The starting design was a 68-residue minibinder set against a GNAT-family acetyltransferase from Halanaerobium.

Target sequence: MMTAVSRQSKYTCRQGTLADAEEIHILMQQAFADYAKKKCEQNDQEKVINSALQEELEAVKEDLENNIVLVLSDGEQIIASLRLEEISDKRYLLKRFAVSPDYQNQGLGTMLFQQAVEKLKELNAHYLQLYSSLENEKLICFYQGLGFNCLETDHSKGYERGLWVKTIK

Starting binder: SRITKKSLKELARIVEEIGDDLEVVIFFSRANRLVFEDGKEERLLDFFEENRELVGEEAIETLKRFLQ

Co-folded model of the target and the binder:
């Protein structure tokens, strides 16, 4: 067995199915509850309404049926997930990108994201978009590191957010 | 609402056959916000017409049909 390849292959990326819905729902609750806790502990006076904490299981099932949901598994459980919504033939929206709190800061989010980019190339997508807060420096650095550029800002949700775009081609 | 996410996707397909650069990305992000976040669907036709050179006549005519 090739040792270097075997170690990297213990994490698997695959497309999610309806059978994964409850596990993805739990992952969302854990990841966004942890984010909300850390934001509060940093004494941040701005409240971000995080719809992921309020997401019902049926919404997860709808995305599994209608959008591309990618998951990263360690062989025992789903530890990260993201969703790609087609908003035109050329453009996809990245949503609900989460990594289990117990597995953060190990490059696993980037690993899953690279698989999303490969999927988008297979689909001949030109652009990947997302909205994210401009009031969180760690998120800004994270998306810049993934090759996103902030093209526009607005306050329509009660905080400063950016339209971030990555060119896929 | 007479304008849905599916409506904007169809309009995007029409516009993207003309050009699909970053100007189009920004345009449709603004259109989506206008309709679904700001509740100003009545402004959408004016917004397309103000950007006629970017979006083209077919997209404007298609939008008019959606609004009828």
């Amino acid at each position: 067995m090739m040792t270097a390849v075997s170690r990297q292959s213990k994490y698997t990326c695959r497309q999610g199915t309806l059978a994964d819905a409850e596990e993805i729902h739990i992952l969302m609750q854990q990841a966004f509850a942890d984010y909300a806790k850390k934001k509060c502990e940093q004494n941040d006076q701005e409240k971000v309404i995080n719809s992921a904490l309020q997401e019902e299981l049926e919404a997860v099932k709808e995305d599994l049926e209608n959008n591309i949901v990618l998951v990263l598994s360690d062989g025992e459980q789903i530890i990260a997930s993201l969703r790609l919504e087609e908003i035109s033939d050329k453009r996809y929206l990245l949503k609900r990108f989460a990594v289990s709190p117990d597995y953060q800061n190990q490059g696993l989010g980037t690993m899953l994201f690279q698989q999303a980019v490969e999927k988008l190339k297979e689909l001949n997508a030109h652009y990947l978009q997302l909205y994210s807060s401009l009031e969180n420096e760690k998120l800004i650095c994270f998306y810049q590191g993934l090759g996103f550029n902030c093209l526009e800002t607005d306050h329509s949700k009660g905080y400063e957010r950016g339209l971030w775009v990555k060119t896929i081609k | 609402s007479r304008i849905t996410k599916k409506s904007l996707k169809e309009l995007a397909r029409i516009v993207e056959e003309i050009g699909d650069d970053l100007e189009v990305v920004i345009f449709f992000s603004r259109a989506n916000r206008l309709v679904f976040e700001d509740g100003k669907e009545e402004r959408l036709l004016d917004f397309f017409e103000e950007n006629r050179e970017l979006v083209g006549e077919e997209a404007i005519e298609t939008l008019k049909r959606f609004l009828q």

The binder lay across a patch of target strands and loops. Its first helix faced target residues E86 to R91, the following loop met H126 and Y127, and its second helix ran past Y131 and L151 toward K157 and R161. All structures and binding effects here were model predictions, and experiments might show otherwise.

Each mutation was made in the binder and compared with the template, the best design up to that point.

## Trial 1: position 32

The mutation was N to E at position 32, in the second helix, where asparagine had no steady target contact. The variant was predicted to bind more tightly and became the template. E32 formed a salt bridge with target R91, a charge pairing that probably helped. Elsewhere, binder K5 gained a bridge to E85, R13 lost its bridge to D89, and S29 switched its hydrogen bond from Y131 to Q129.

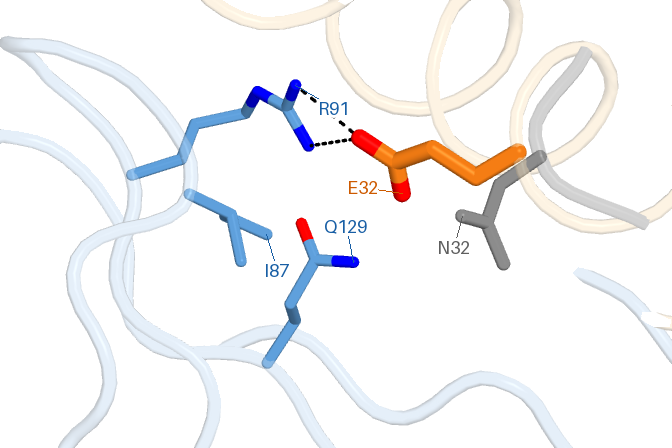
N to E at position 32 near target I87, R91 and Q129, with the old side chain gray, the new one orange and target residues blue. The close-ups each come from a single predicted structure, whose polar contacts are dashed; a bond that most other predictions lack is treated as absent in the text.

## Trial 2: position 41

In the third helix, E to M at position 41 replaced a glutamate with no lasting hold on the target. This design ranked far lower and was dropped. Methionine made no steady contact either, and binder E32 lost its bridge to R91. The local contacts did not explain the result.

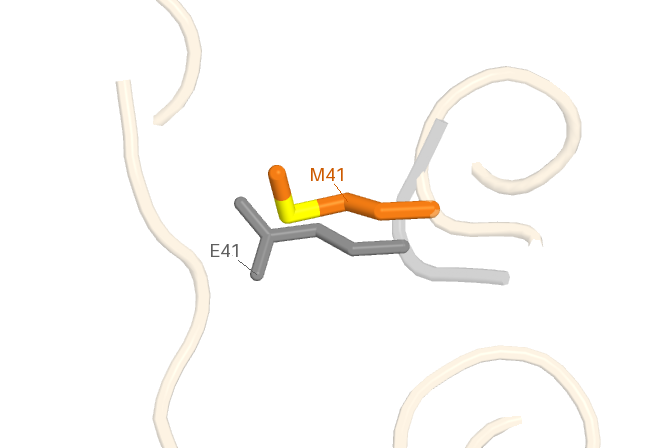
E to M at position 41, with no target residue close enough to draw.

## Trial 3: position 25

V to F at position 25 changed a second-helix valine nestled against target R91, Y127 and V165. The mutation was computed to be strongly unfavorable and was discarded. The binder could no longer be placed with confidence, plausibly because the ring was too large for the space valine had filled.

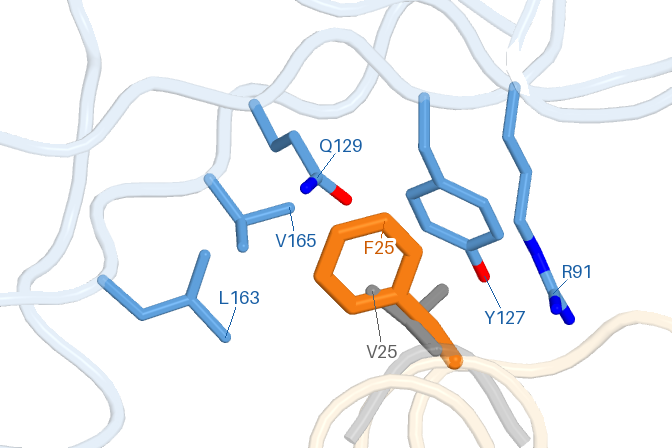
V to F at position 25, among target R91, Y127, Q129, L163 and V165.

## Trial 4: position 16

Next came E to L at position 16, in the first helix. Glutamate had hydrogen-bonded to target S88, leaned on K90 and paired with R91. Leucine was predicted to diminish binding greatly, so the template stayed. It only grazed S88, and binder D20 lost its backbone hydrogen bond to Y127. A hydrocarbon side chain seemed ill suited to this polar, positively charged spot.

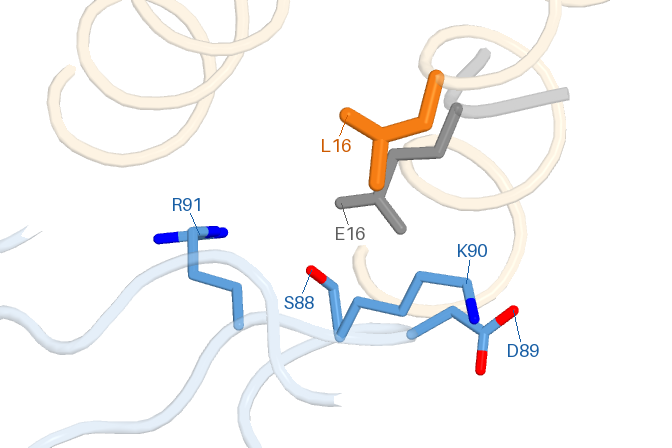
E to L at position 16, beside target S88, D89, K90 and R91.

## Trial 5: position 5

K to Y at position 5 replaced the first-helix lysine that formed a salt bridge with target E85. The variant ranked lower and was set aside. Tyrosine found no steady partner, so the missing charge pair was the likely cost.

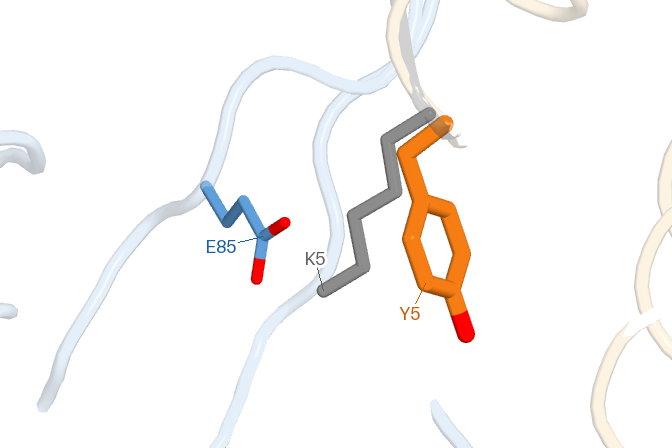
K to Y at position 5, near target E85.

## Trial 6: position 16

E to D at position 16 shortened the side chain that met target S88, K90 and R91 while keeping its charge. Binding was predicted to be much weaker, and glutamate stayed. Aspartate still bonded to S88 and R91, but no longer rested against K90, and binder E32 lost its bridge to R91. Reach apparently mattered as well as charge.

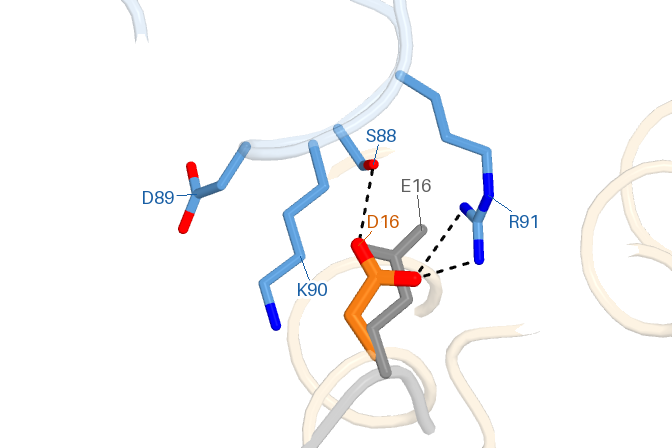
E to D at position 16, beside target S88, D89, K90 and R91.

## Trial 7: position 22

L to Y at position 22 altered a second-helix leucine lying against target Y127 and L151. The design ranked about level with the template, which was retained. Tyrosine preserved that packing and added a hydrogen bond to T167. The site seemed to have room for a ring, though the new bond brought no evident gain.

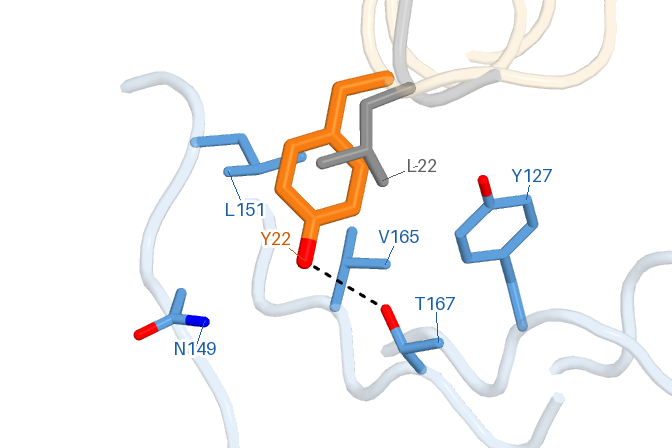
L to Y at position 22, with target Y127, N149, L151, V165 and T167.

## Trial 8: position 33

The mutation was R to H at position 33, in the second helix. Arginine had hydrogen-bonded to target Y131 and formed salt bridges with E152 and D154, despite the nearby positive charge of R161. The change was computed to be highly unfavorable and was not kept. Histidine merely brushed D154, S156 and R161, probably being too short and too seldom charged to engage the acidic residues.

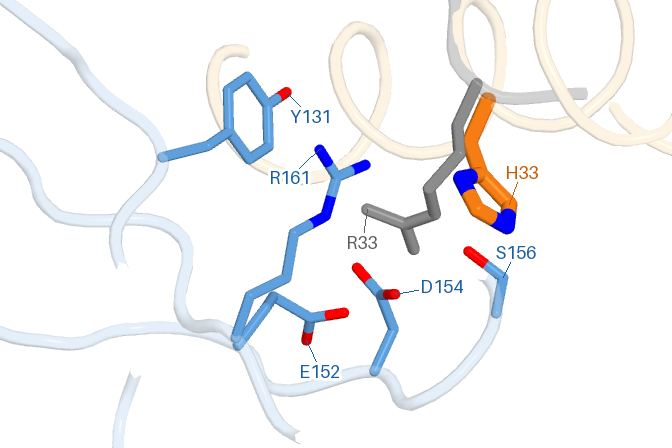
R to H at position 33, with target Y131, E152, D154, S156 and R161.

## Trial 9: position 16

E to Y at position 16 put an aromatic ring where glutamate had engaged target S88, K90 and R91. This variant was predicted to bind more weakly and was dropped. Tyrosine kept only the packing against K90, and binder D20 lost its backbone bond to Y127. That packing, absent with leucine and aspartate, may explain why the setback was milder than theirs.

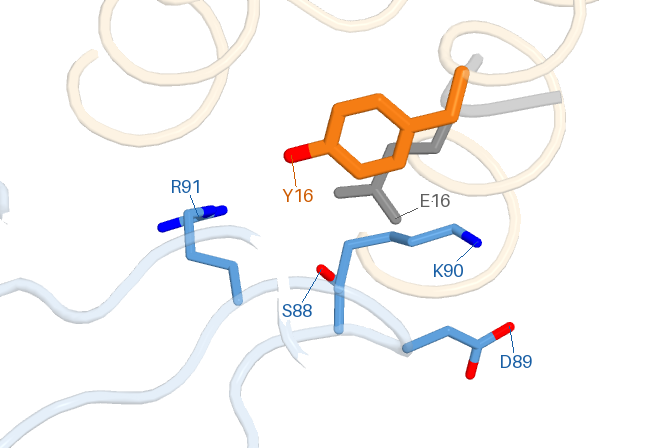
E to Y at position 16, beside target S88, D89, K90 and R91.

## Trial 10: position 20

In the loop between the first two helices, D to Y at position 20 replaced an aspartate that hydrogen-bonded to target H126 and, through a backbone bond, to Y127. It ranked far below the template and was discarded. No reliable binding arrangement emerged. The bulky ring may have disrupted a close fit that needed a small polar residue.

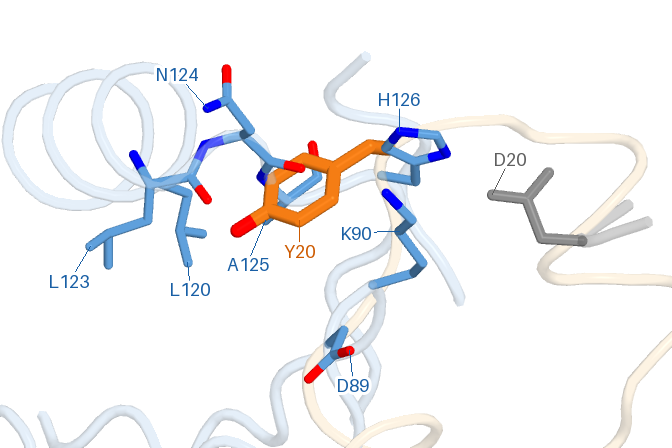
D to Y at position 20, laid onto the earlier design's pose, with target D89, K90, L120 and L123 to H126.

## Trial 11: position 22

L to N at position 22 put a small polar group where leucine had rested on target Y127 and L151. The mutation was predicted to diminish binding sharply, and leucine stayed. Asparagine reached L151 but lost Y127. Since tyrosine had been tolerated, the position probably needed enough nonpolar surface to span both.

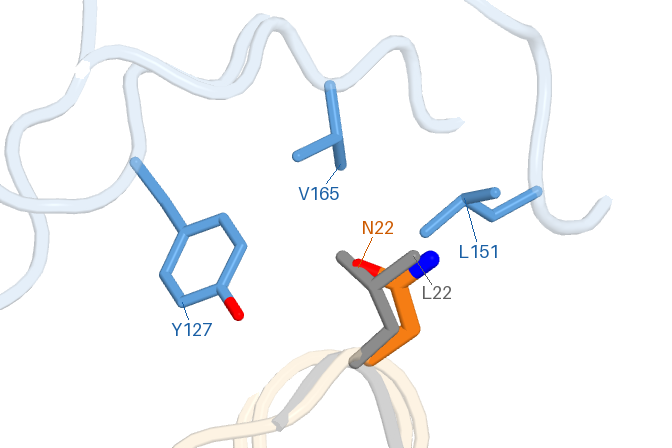
L to N at position 22, with target Y127, L151 and V165.

## Trial 12: position 21

D to V at position 21 changed a loop aspartate that only skimmed target Y127. The computed effect was very unfavorable, leaving the template unchanged. Valine settled against Y127, but its binder neighbor D20 lost its hydrogen bonds to H126 and Y127. The branched side chain may have reshaped the loop, at a cost that new contacts, including a bridge from binder E37 to K157, did not repay.

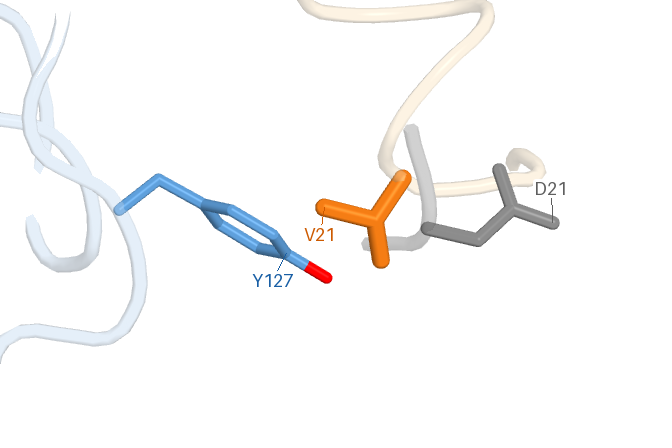
D to V at position 21, beside target Y127.

## Trial 13: position 38

D to N at position 38 neutralized a second-helix aspartate in faint contact with target S156. The variant ranked higher and became the template, now carrying E32 and N38. Asparagine touched S156 just as lightly, so the contacts did not explain the gain. Less negative charge in the vicinity of target D154 was one possibility.

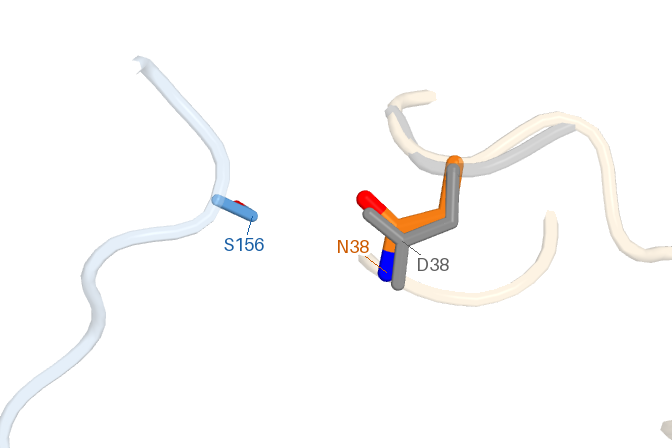
D to N at position 38, near target S156.

## Trial 14: position 33

R to M at position 33 replaced the arginine that lay against target Y131, hydrogen-bonded to it and paired with E152 and D154. The design was predicted to bind far more weakly and was set aside. Methionine touched Y131 and D154 without the polar bonds, and the binder shifted on the target. Length without positive charge was apparently not enough.

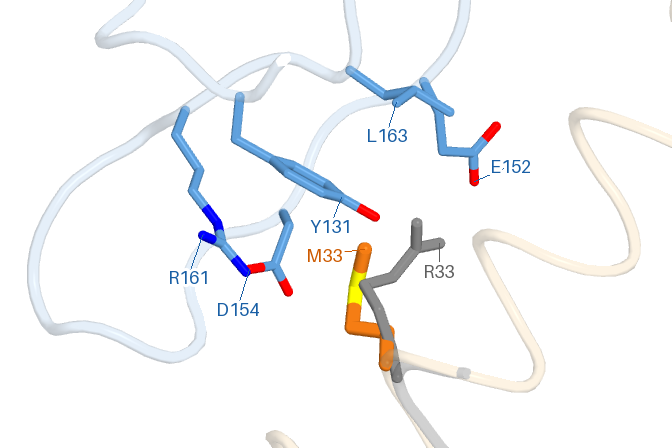
R to M at position 33, with target Y131, E152, D154, R161 and L163.

## Trial 15: position 32

E to V at position 32 removed the glutamate paired with target R91. The variant ranked much lower and was not adopted. Its placement on the target became uncertain. The original asparagine had lacked the salt bridge too, so valine probably did further harm, perhaps through its poor fit in helices.

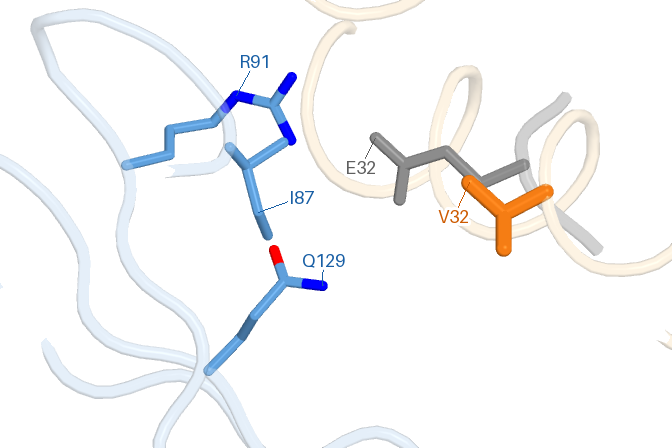
E to V at position 32, near target I87, R91 and Q129.

## Trial 16: position 33

R to H at position 33 was tried on the template containing N38, where arginine still engaged target Y131, E152 and D154. It was computed to be strongly unfavorable, and arginine stayed. Histidine rested against Y131 and hydrogen-bonded to R161 but formed no salt bridges. Every replacement here had given up those bridges, making their loss the likeliest cause.

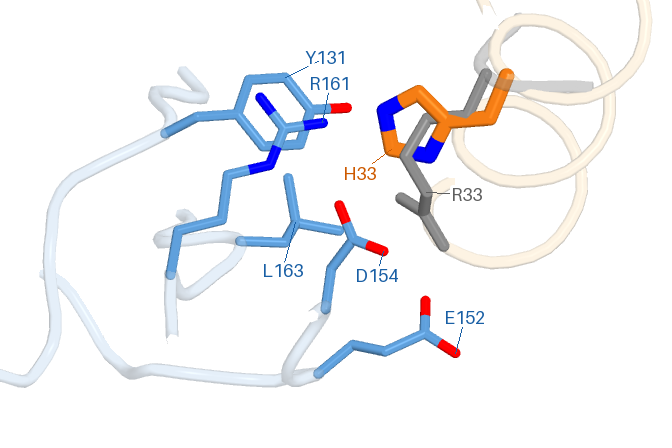
R to H at position 33, with target Y131, E152, D154, R161 and L163.

## The resulting design

The best design overall came from trial 13, combining N to E at position 32 with D to N at position 38. It ranked far higher than the start, and its interface was predicted with confidence.

Final binder: SRITKKSLKELARIVEEIGDDLEVVIFFSRAERLVFENGKEERLLDFFEENRELVGEEAIETLKRFLQ

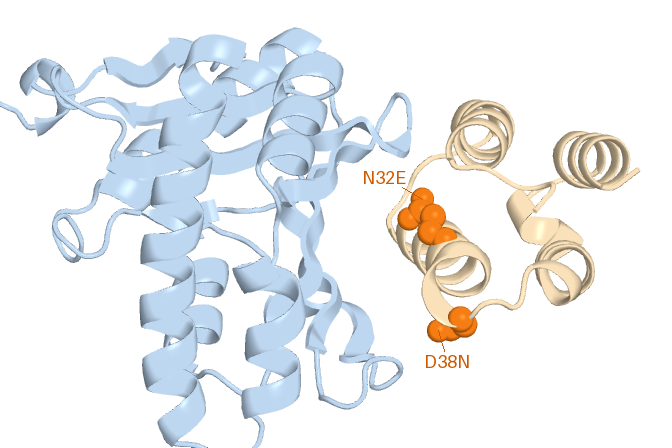
The final complex, with the target pale blue, the binder pale orange and the side chains that differ from the start as orange spheres.

Against this target, the predictions favored a nonpolar center ringed by matched charges. The center called for a compact side chain at binder position 25, against target Y127 and V165, and a larger one, leucine or tyrosine, at 22, across Y127 and L151. Around it, they favored glutamates at 16 and 32 for target R91, arginine at 33 for E152 and D154, and lysine at 5 for E85. Aspartates were preferred at loop positions 20 and 21, with D20 bonding to H126 and Y127, and neutral asparagine was preferred at 38. Binder K9, I26, S29, R30 and E37 also made contacts but were never varied.

The predictions argued against bulky rings at 20 or 25, a small polar residue at 22, a shorter acid at 16, and uncharged replacements for the salt-bridging residues tested. They also disfavored valine at 21 and methionine at 41, so even positions with little or no target contact were not free to change.